# Shaping an antibody against a GYF domain-containing protein

The target, a GYF domain-containing protein from Actinomycetota: MDEPARWYHLQGEDQHGPLDLDTMRRLVLHGTVRPDTYVWADGMPDWLPAGEVPAVTPPADLRGRLDHWR

The starting antibody Fv: VH: EVQLVESGGGLVQPGGSLRLSCAASGYTYRVSIDNWVRQAPGKGLEWVGMISVHDDETRYNQKFKDRFTISVDKSKNTLYLQMNSLRAEDTAVYYCARLPLRPLVEYKLYWGQGTLVTVSS VL: DIQMTQSPSSLSASVGDRVTITCRASKTIDDDLAWYQQKPGKAPKLLIYSASTLQSGVPSRFSGSGSGTDFTLTISSLQPEDFATYYCQQDTKDTSTFGQGTKVEIK

Backbone model:
Amino acid sequence: MDEPARWYHLQGEDQHGPLDLDTMRRLVLHGTVRPDTYVWADGMPDWLPAGEVPAVTPPADLRGRLDHWR
Amino acid sequence: EVQLVESGGGLVQPGGSLRLSCAASGYTYRVSIDNWVRQAPGKGLEWVGMISVHDDETRYNQKFKDRFTISVDKSKNTLYLQMNSLRAEDTAVYYCARLPLRPLVEYKLYWGQGTLVTVSS
Amino acid sequence: DIQMTQSPSSLSASVGDRVTITCRASKTIDDDLAWYQQKPGKAPKLLIYSASTLQSGVPSRFSGSGSGTDFTLTISSLQPEDFATYYCQQDTKDTSTFGQGTKVEIK
Repeated sequence: MDEPARWYHLQGEDQHGPLDLDTMRRLVLHGTVRPDTYVWADGMPDWLPAGEVPAVTPPADLRGRLDHWR
Repeated sequence: EVQLVESGGGLVQPGGSLRLSCAASGYTYRVSIDNWVRQAPGKGLEWVGMISVHDDETRYNQKFKDRFTISVDKSKNTLYLQMNSLRAEDTAVYYCARLPLRPLVEYKLYWGQGTLVTVSS
Repeated sequence: DIQMTQSPSSLSASVGDRVTITCRASKTIDDDLAWYQQKPGKAPKLLIYSASTLQSGVPSRFSGSGSGTDFTLTISSLQPEDFATYYCQQDTKDTSTFGQGTKVEIK
């Protein structure tokens, strides 16, 4: 998958990154990045909630087992 | 390029209310810190407060917290300042200022040109 | 609240002079300090943020220094267009406060 190499997430006013995609997905699984956490990567026109970004969204079968993911 | 235009200023009697608007045009950001700053005639700058547009968190100069409310309408890309129980000392030019927060984009603070509020009998 | 005290309140200088304006915070603000220029009838213009980082497009004769509680804005060679009032601003995570301003007059 040709996804961006540099990812950021927003915690309050604090921008965290650059992170690789594997690290971002790990943060999603650990609950640091939640569906309403704003994320951004090179090539995106603006920040989006992580739940709207397929590259960082958990797979559908795992999604239902993550209470912190909506 | 972001442009900010304040409106809603004017003459109001003491004890009155007024809502200022700050319409943003050009580029719309989902993540920004938007401020209100005022300046009484012949005086310095005074921070009124701010809103974090992406999470609606507000912070106020404590002097104004009970009388002034900051809000944003994201669908109209418009910042508001609701001012209640106005006093003569609230007479000032009111500026809005927007700080977009994007990675890899230069820090750039955008200002409006101000709108005058006069509180007088 | 953190009080910001600017010095001097005003000054007169000639074109070419080095001008120094100071700002003191009542508590440490690390480097969360900005400098603004304002001309009559205009909105403020950001010159320096994070105490010493020059905003893009601002002439290199402007510089900022300091950290903690004591900060300085320097204009190395004053130009006619630098006639203005200058403000410092602390912008910590909780609140923001401007200094009272320094009016710079050209002789």

The site spans strands and loops of the target. It includes the aromatic residues Tyr8, Tyr38, Trp40 and Trp47, along with Leu10, Pro45, Asp46 and a polar stretch from Gly12 to Gln15. Target residues carry no prefix, while antibody residues are marked H: (heavy) or L: (light) and numbered sequentially along each chain. All structures and binding outcomes here are computed, and none has been measured.

At the start, H:Arg30, H:Val31 and H:His54 gather around Tyr38, H:Arg59 pairs with Glu13, and the CDR-H3 loop meets Trp40 and Trp47. Each design is made from the best one so far, the incumbent, and compared with it.

## Design 1

Q: What follows from H:His54Tyr, H:Leu101Met and H:Pro103Glu together?

A: A predicted loss, so the starting design stays. H:His54 touches Leu10 and Tyr38 and hydrogen-bonds to the Gly12 backbone, the H:Leu101 backbone bonds to Trp47, and H:Pro103 nestles among Tyr8, Trp40 and Trp47. The variant cannot be placed reliably. A charge among aromatic rings may be costly, but no swap is tested alone.

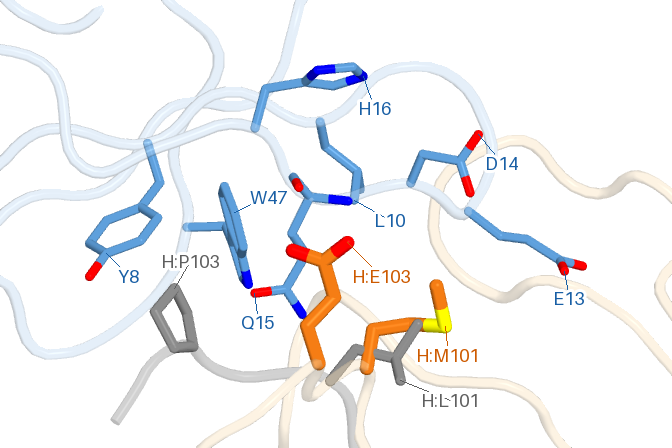
H:Pro103Glu and H:Leu101Met laid onto the earlier pose near Tyr8, Gln15 and Trp47, with old side chains gray, new ones orange and target residues blue. Only one of the repeated predictions is pictured each time, with dashes for its possible hydrogen bonds; the text goes by what most predictions agree on, which may be fewer bonds.

## Design 2

Q: How do H:Ser52Leu and H:Arg102Leu fare?

A: Predicted binding is improved, and both swaps are kept. In CDR-H2, H:Ser52 has no steady contact, whereas leucine reaches Gly12 and Glu13. In CDR-H3, H:Arg102 only grazes Gln15, Pro45 and Trp47, while leucine rests against Trp40 and Asp46. Added nonpolar packing at either position could explain the gain.

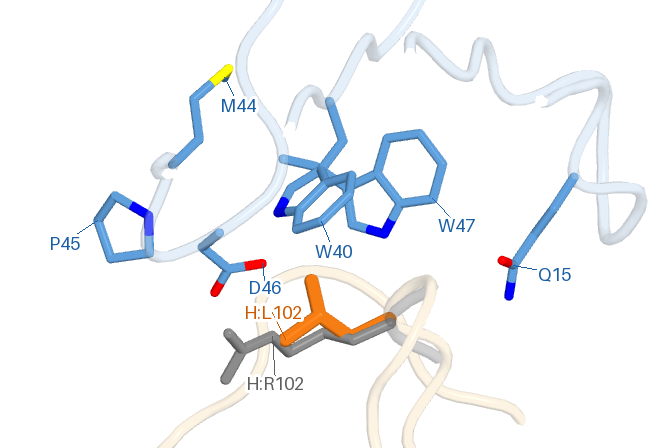
H:Arg102Leu beside Trp40, Asp46 and Trp47.

## Design 3

Q: What does H:Val31Ile do in CDR-H1?

A: It comes out far behind in the prediction and is dropped. Valine fits against Leu10, Tyr38 and Trp47. Isoleucine adds just one carbon, yet no dependable pose emerges, which suggests that this spot has little spare room.

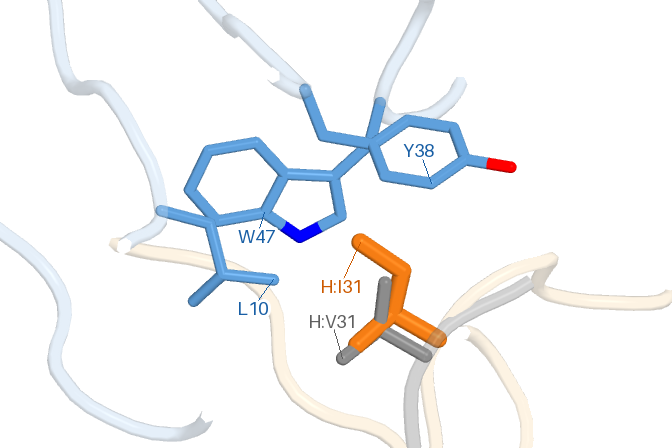
H:Val31Ile with Leu10, Tyr38 and Trp47.

## Design 4

Q: What does H:Val31Ala do at the same position?

A: It brings a large predicted gain and becomes the incumbent. Of valine's partners, alanine keeps only Tyr38, while nearby H:Ile33 recovers a contact with Glu13 seen at the start. The smaller side chain probably lets the loop settle more comfortably. Touching more residues need not mean fitting better.

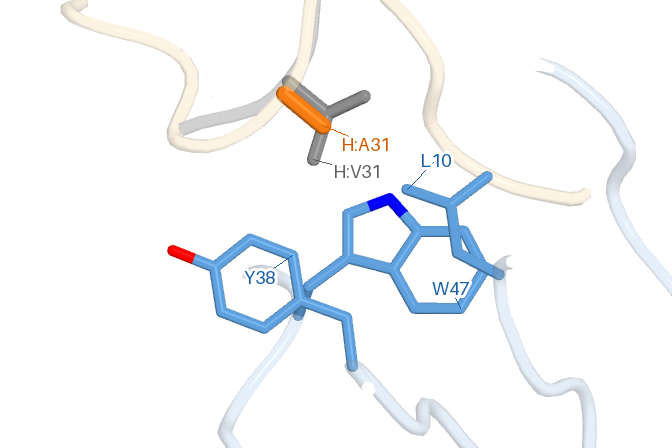
H:Val31Ala with Leu10, Tyr38 and Trp47.

## Design 5

Q: How does H:Pro103Tyr compare?

A: It scores far below the incumbent. Proline's compact ring lies against Tyr8, Gln15, Trp40 and Trp47, and the tyrosine variant has no trustworthy placement. Proline stacks well on aromatic faces and restrains the backbone, so the swap may upset both fit and loop shape.

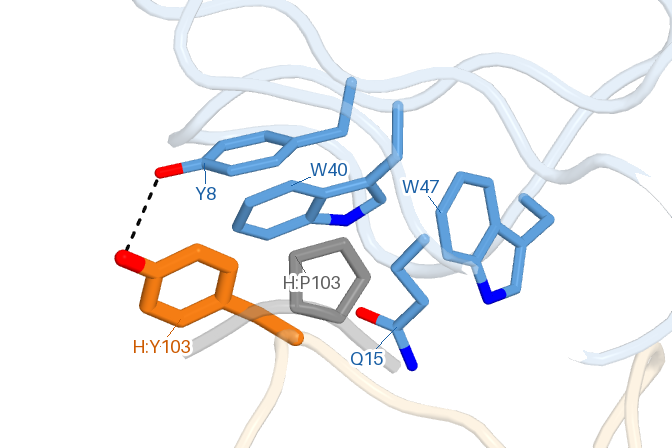
H:Pro103Tyr among Tyr8, Gln15, Trp40 and Trp47.

## Design 6

Q: What comes of H:Asp55Glu, H:Leu101Ala and H:Leu104Pro?

A: Predicted binding is sharply reduced. In the incumbent, H:Asp55 brushes Gly12, H:Leu101 touches Glu13 and bonds through its backbone to Trp47, and H:Leu104 leans on Trp40. The new pose is too uncertain to read. Removing both leucines plausibly costs packing, and the added proline may distort CDR-H3.

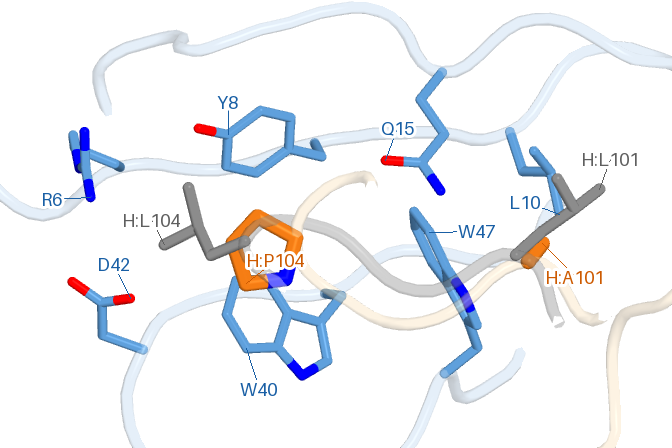
H:Leu101Ala and H:Leu104Pro near Gln15, Trp40 and Trp47.

## Design 7

Q: What comes of H:Asp55Thr, H:Leu101Ile and H:Val105Leu?

A: This design comes out ahead in the prediction, and all three swaps carry forward. H:Ile101 keeps the Glu13 contact and the backbone bond to Trp47, and also reaches Gln15. H:Thr55 gives up a faint touch on Gly12, and H:105 has no steady contact before or after. The extra packing may help, as may removing a negative charge near an acidic stretch, although H:Glu57 now sits close to the like-charged Glu13.

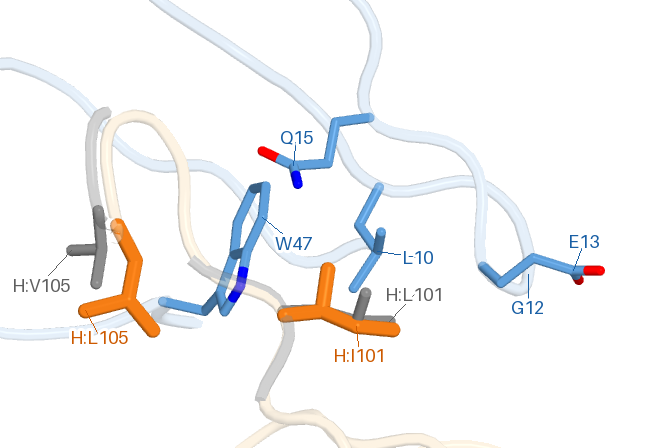
H:Leu101Ile and H:Val105Leu, shown with Glu13, Gln15 and Trp47.

## Design 8

Q: Where do H:Leu52Ile, H:Ile101Ala and H:Leu102Phe lead?

A: To a large predicted loss. H:Ile52 retains Gly12 and Glu13. H:Ala101 keeps its backbone bond but no longer reaches Glu13 or Gln15, and H:Phe102 trades Trp47 for Pro45 while staying on Trp40 and Asp46. The CDR-H3 swaps look the likelier cause, though neither is isolated.

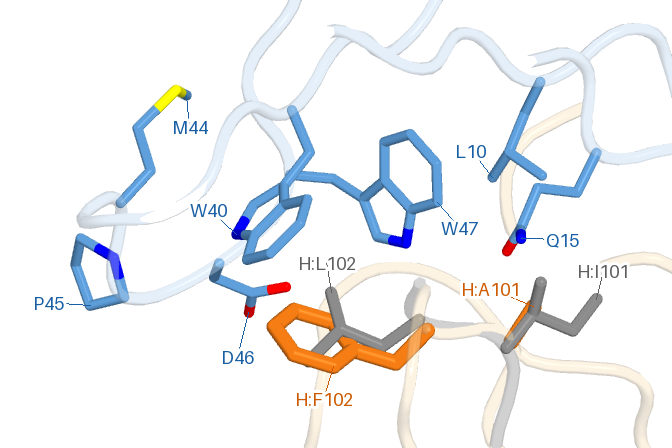
H:Leu102Phe and H:Ile101Ala near Gln15, Trp40, Pro45 and Trp47.

## Design 9

Q: What is the effect of H:Tyr27Leu, H:Tyr29Met and H:Arg59Lys?

A: The variant is expected to be a weaker binder. H:Leu27 cannot make tyrosine's hydrogen bond to Asp46, and H:29 only skims that residue either way. H:Lys59 keeps the positive charge but loses the salt bridge to Glu13, perhaps for want of arginine's reach. Either missing polar link could matter.

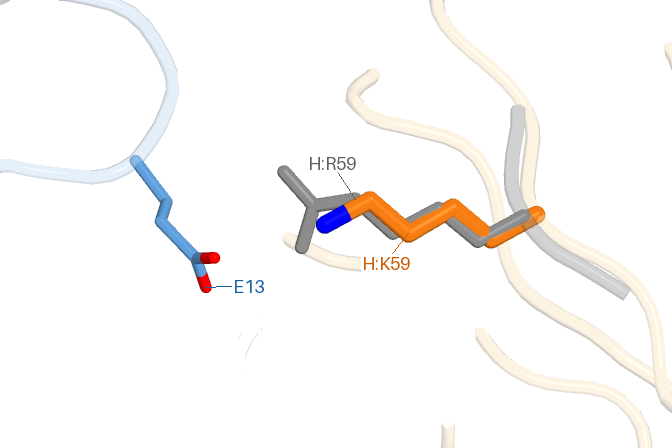
H:Arg59Lys beside Glu13.

## Design 10

Q: How does H:Pro103Leu fare?

A: It falls far behind in the prediction. Leucine still meets Tyr8, Trp40 and Trp47, but leaves Gln15. Its neighbours also shift: H:Leu102 loses Asp46 and Trp47, and H:Leu104 loses Trp40. A new backbone bond from H:Leu102 to Gln15 and a contact between H:Ala31 and Trp47 do not make up the difference. Proline appears to organize the whole loop tip.

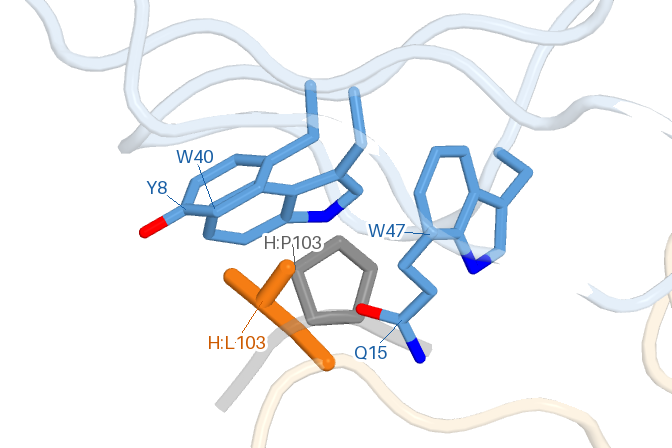
H:Pro103Leu among Tyr8, Gln15, Trp40 and Trp47.

## Design 11

Q: What happens with H:Leu102Ile, H:Pro103Gly and H:Leu104Ile?

A: Predicted binding is greatly reduced. H:Ile102 keeps only a glancing touch on Trp47, where leucine covers Trp40, Asp46 and Trp47. H:Gly103 replaces ring packing with backbone bonds to Gln15 and Trp47, and H:Ile104 adds Tyr8 and Gln15 to its Trp40 contact. Elsewhere, H:Arg30 exchanges its bond to the Trp47 backbone for a salt bridge with target Glu52. The new links seem a poor substitute for a rigid, well-packed loop.

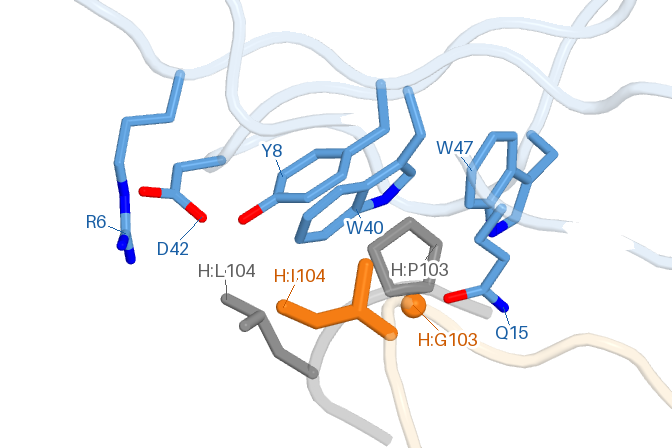
H:Pro103Gly and H:Leu104Ile near Tyr8, Gln15, Trp40 and Trp47.

## Design 12

Q: How do H:Arg30Ile and H:Ile101Asn compare with the incumbent?

A: Predicted binding is about unchanged, and the incumbent stays. H:Ile30 preserves the packing against Tyr38 and Asp46 and the backbone bond to Asp46, but lacks arginine's bond to the Trp47 backbone. H:Asn101 still bonds to Trp47 and replaces packing with hydrogen bonds to Gln15 and the Glu13 backbone. Both swaps may be tolerated, or their effects may cancel.

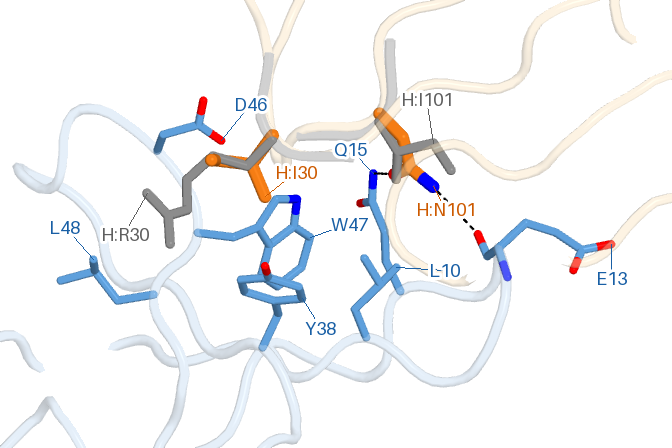
H:Arg30Ile and H:Ile101Asn with Glu13, Gln15, Tyr38, Asp46 and Trp47.

## Design 13

Q: What follows from H:Tyr27Phe, H:Leu52Phe and L:Lys93Asn?

A: A large predicted loss. Without the hydroxyl, H:Phe27 cannot hydrogen-bond to Asp46. H:Phe52 holds Glu13 but leaves Gly12, and in CDR-L3, L:Asn93 forfeits lysine's salt bridge to Asp14. H:Ala31 also parts from Tyr38, and H:Ile33 and H:Ile101 from Glu13. Any of the swaps could contribute.

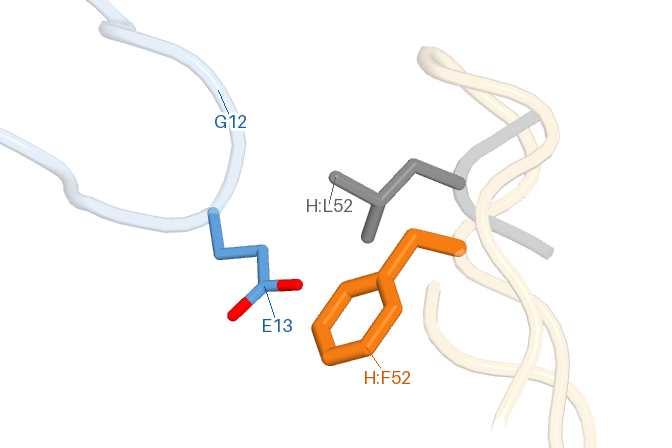
H:Leu52Phe beside Gly12 and Glu13.

## Design 14

Q: What do H:Ala31Leu, H:Leu52Ile and H:Leu99Arg do together?

A: The design scores far below the incumbent. H:Leu31 reaches Trp47 as well as Tyr38, but H:Arg30 comes away from Tyr38, and both it and H:Tyr27 lose their hydrogen bonds to Asp46. H:Ile52 drops Gly12, and neither residue at H:99 steadily contacts the target. Bulk at H:31 probably displaces CDR-H1, in keeping with the single swaps there.

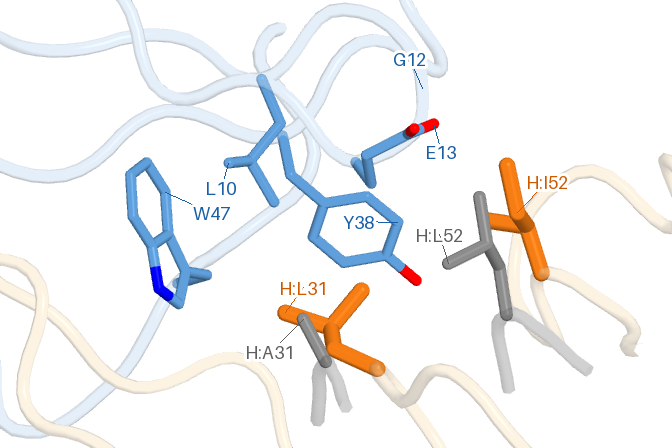
H:Ala31Leu and H:Leu52Ile with Gly12, Glu13, Tyr38 and Trp47.

## Design 15

Q: What is the effect of H:Tyr29Ile?

A: Predicted binding is reduced. Both side chains merely brush Asp46, so their own contacts do not explain the result. H:Tyr27 loses its bond to Asp46 and H:Ala31 its contact with Tyr38, hinting that H:Tyr29 supports the shape of CDR-H1.

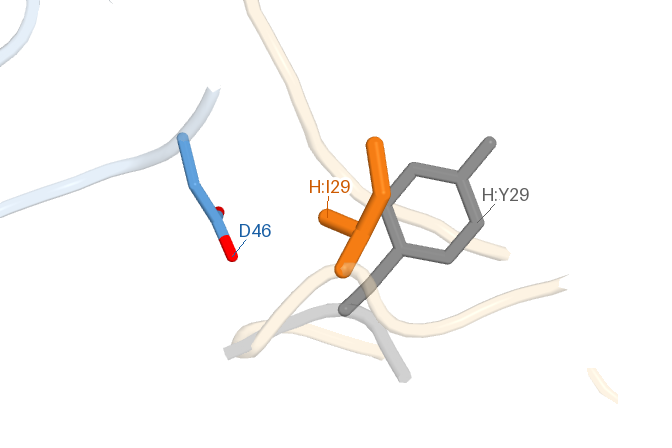
H:Tyr29Ile near Asp46.

## Design 16

Q: How does H:Leu102Ile fare on its own?

A: It is expected to be a weaker binder, so leucine stays. Isoleucine retains Asp46 but loses Trp40 and Trp47, and H:Leu52 slips from Glu13. The two side chains are the same size, so branching next to the backbone seems the poorer shape for reaching these rings.

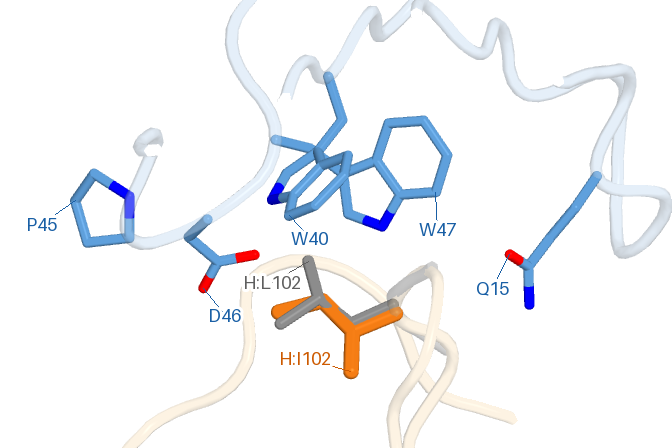
H:Leu102Ile beside Trp40, Asp46 and Trp47.

## What this target wants

The best overall is Design 7: VH: EVQLVESGGGLVQPGGSLRLSCAASGYTYRASIDNWVRQAPGKGLEWVGMILVHTDETRYNQKFKDRFTISVDKSKNTLYLQMNSLRAEDTAVYYCARLPILPLLEYKLYWGQGTLVTVSS VL: DIQMTQSPSSLSASVGDRVTITCRASKTIDDDLAWYQQKPGKAPKLLIYSASTLQSGVPSRFSGSGSGTDFTLTISSLQPEDFATYYCQQDTKDTSTFGQGTKVEIK

It carries H:Val31Ala, H:Ser52Leu, H:Asp55Thr, H:Leu101Ile, H:Arg102Leu and H:Val105Leu. It comes out far ahead of the start in the prediction, with a confidently modelled interface.

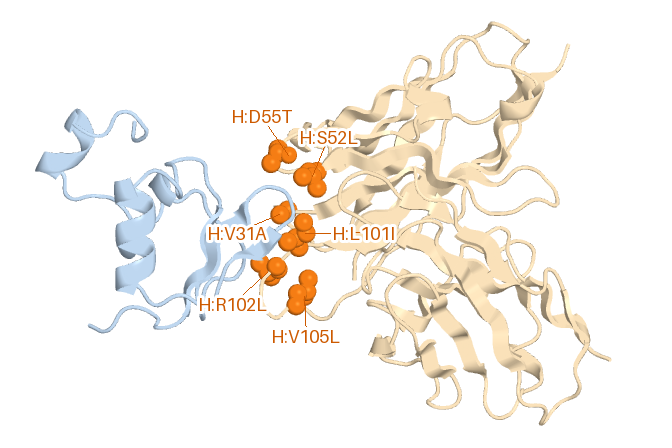
The final complex, with the target pale blue, the binder pale orange and side chains that differ from the start as orange spheres.

The predictions favor a compact, nonpolar CDR-H3 tip against Tyr8, Trp40 and Trp47, with proline at H:103 flanked by leucines at H:102 and H:104. At H:101, they favor a backbone bond to Trp47 and a side chain that reaches Glu13 and Gln15, as isoleucine does, with asparagine a possible alternative. Beside Tyr38, they strongly prefer a small alanine at H:31.

Around this core, the favored design has H:Leu52 and H:His54 at Gly12, hydrogen bonds to Asp46 from H:Tyr27 and the H:30 backbone, and the positive H:Arg59 and L:Lys93 facing Glu13 and Asp14. These preferences, like those at H:101 and H:104, rest on combined swaps and are less certain.

The predictions argue most clearly against enlarging H:31 or replacing H:Pro103. They also disfavor isoleucine at H:102 and at H:29, where tyrosine seems to matter despite scarcely meeting the target.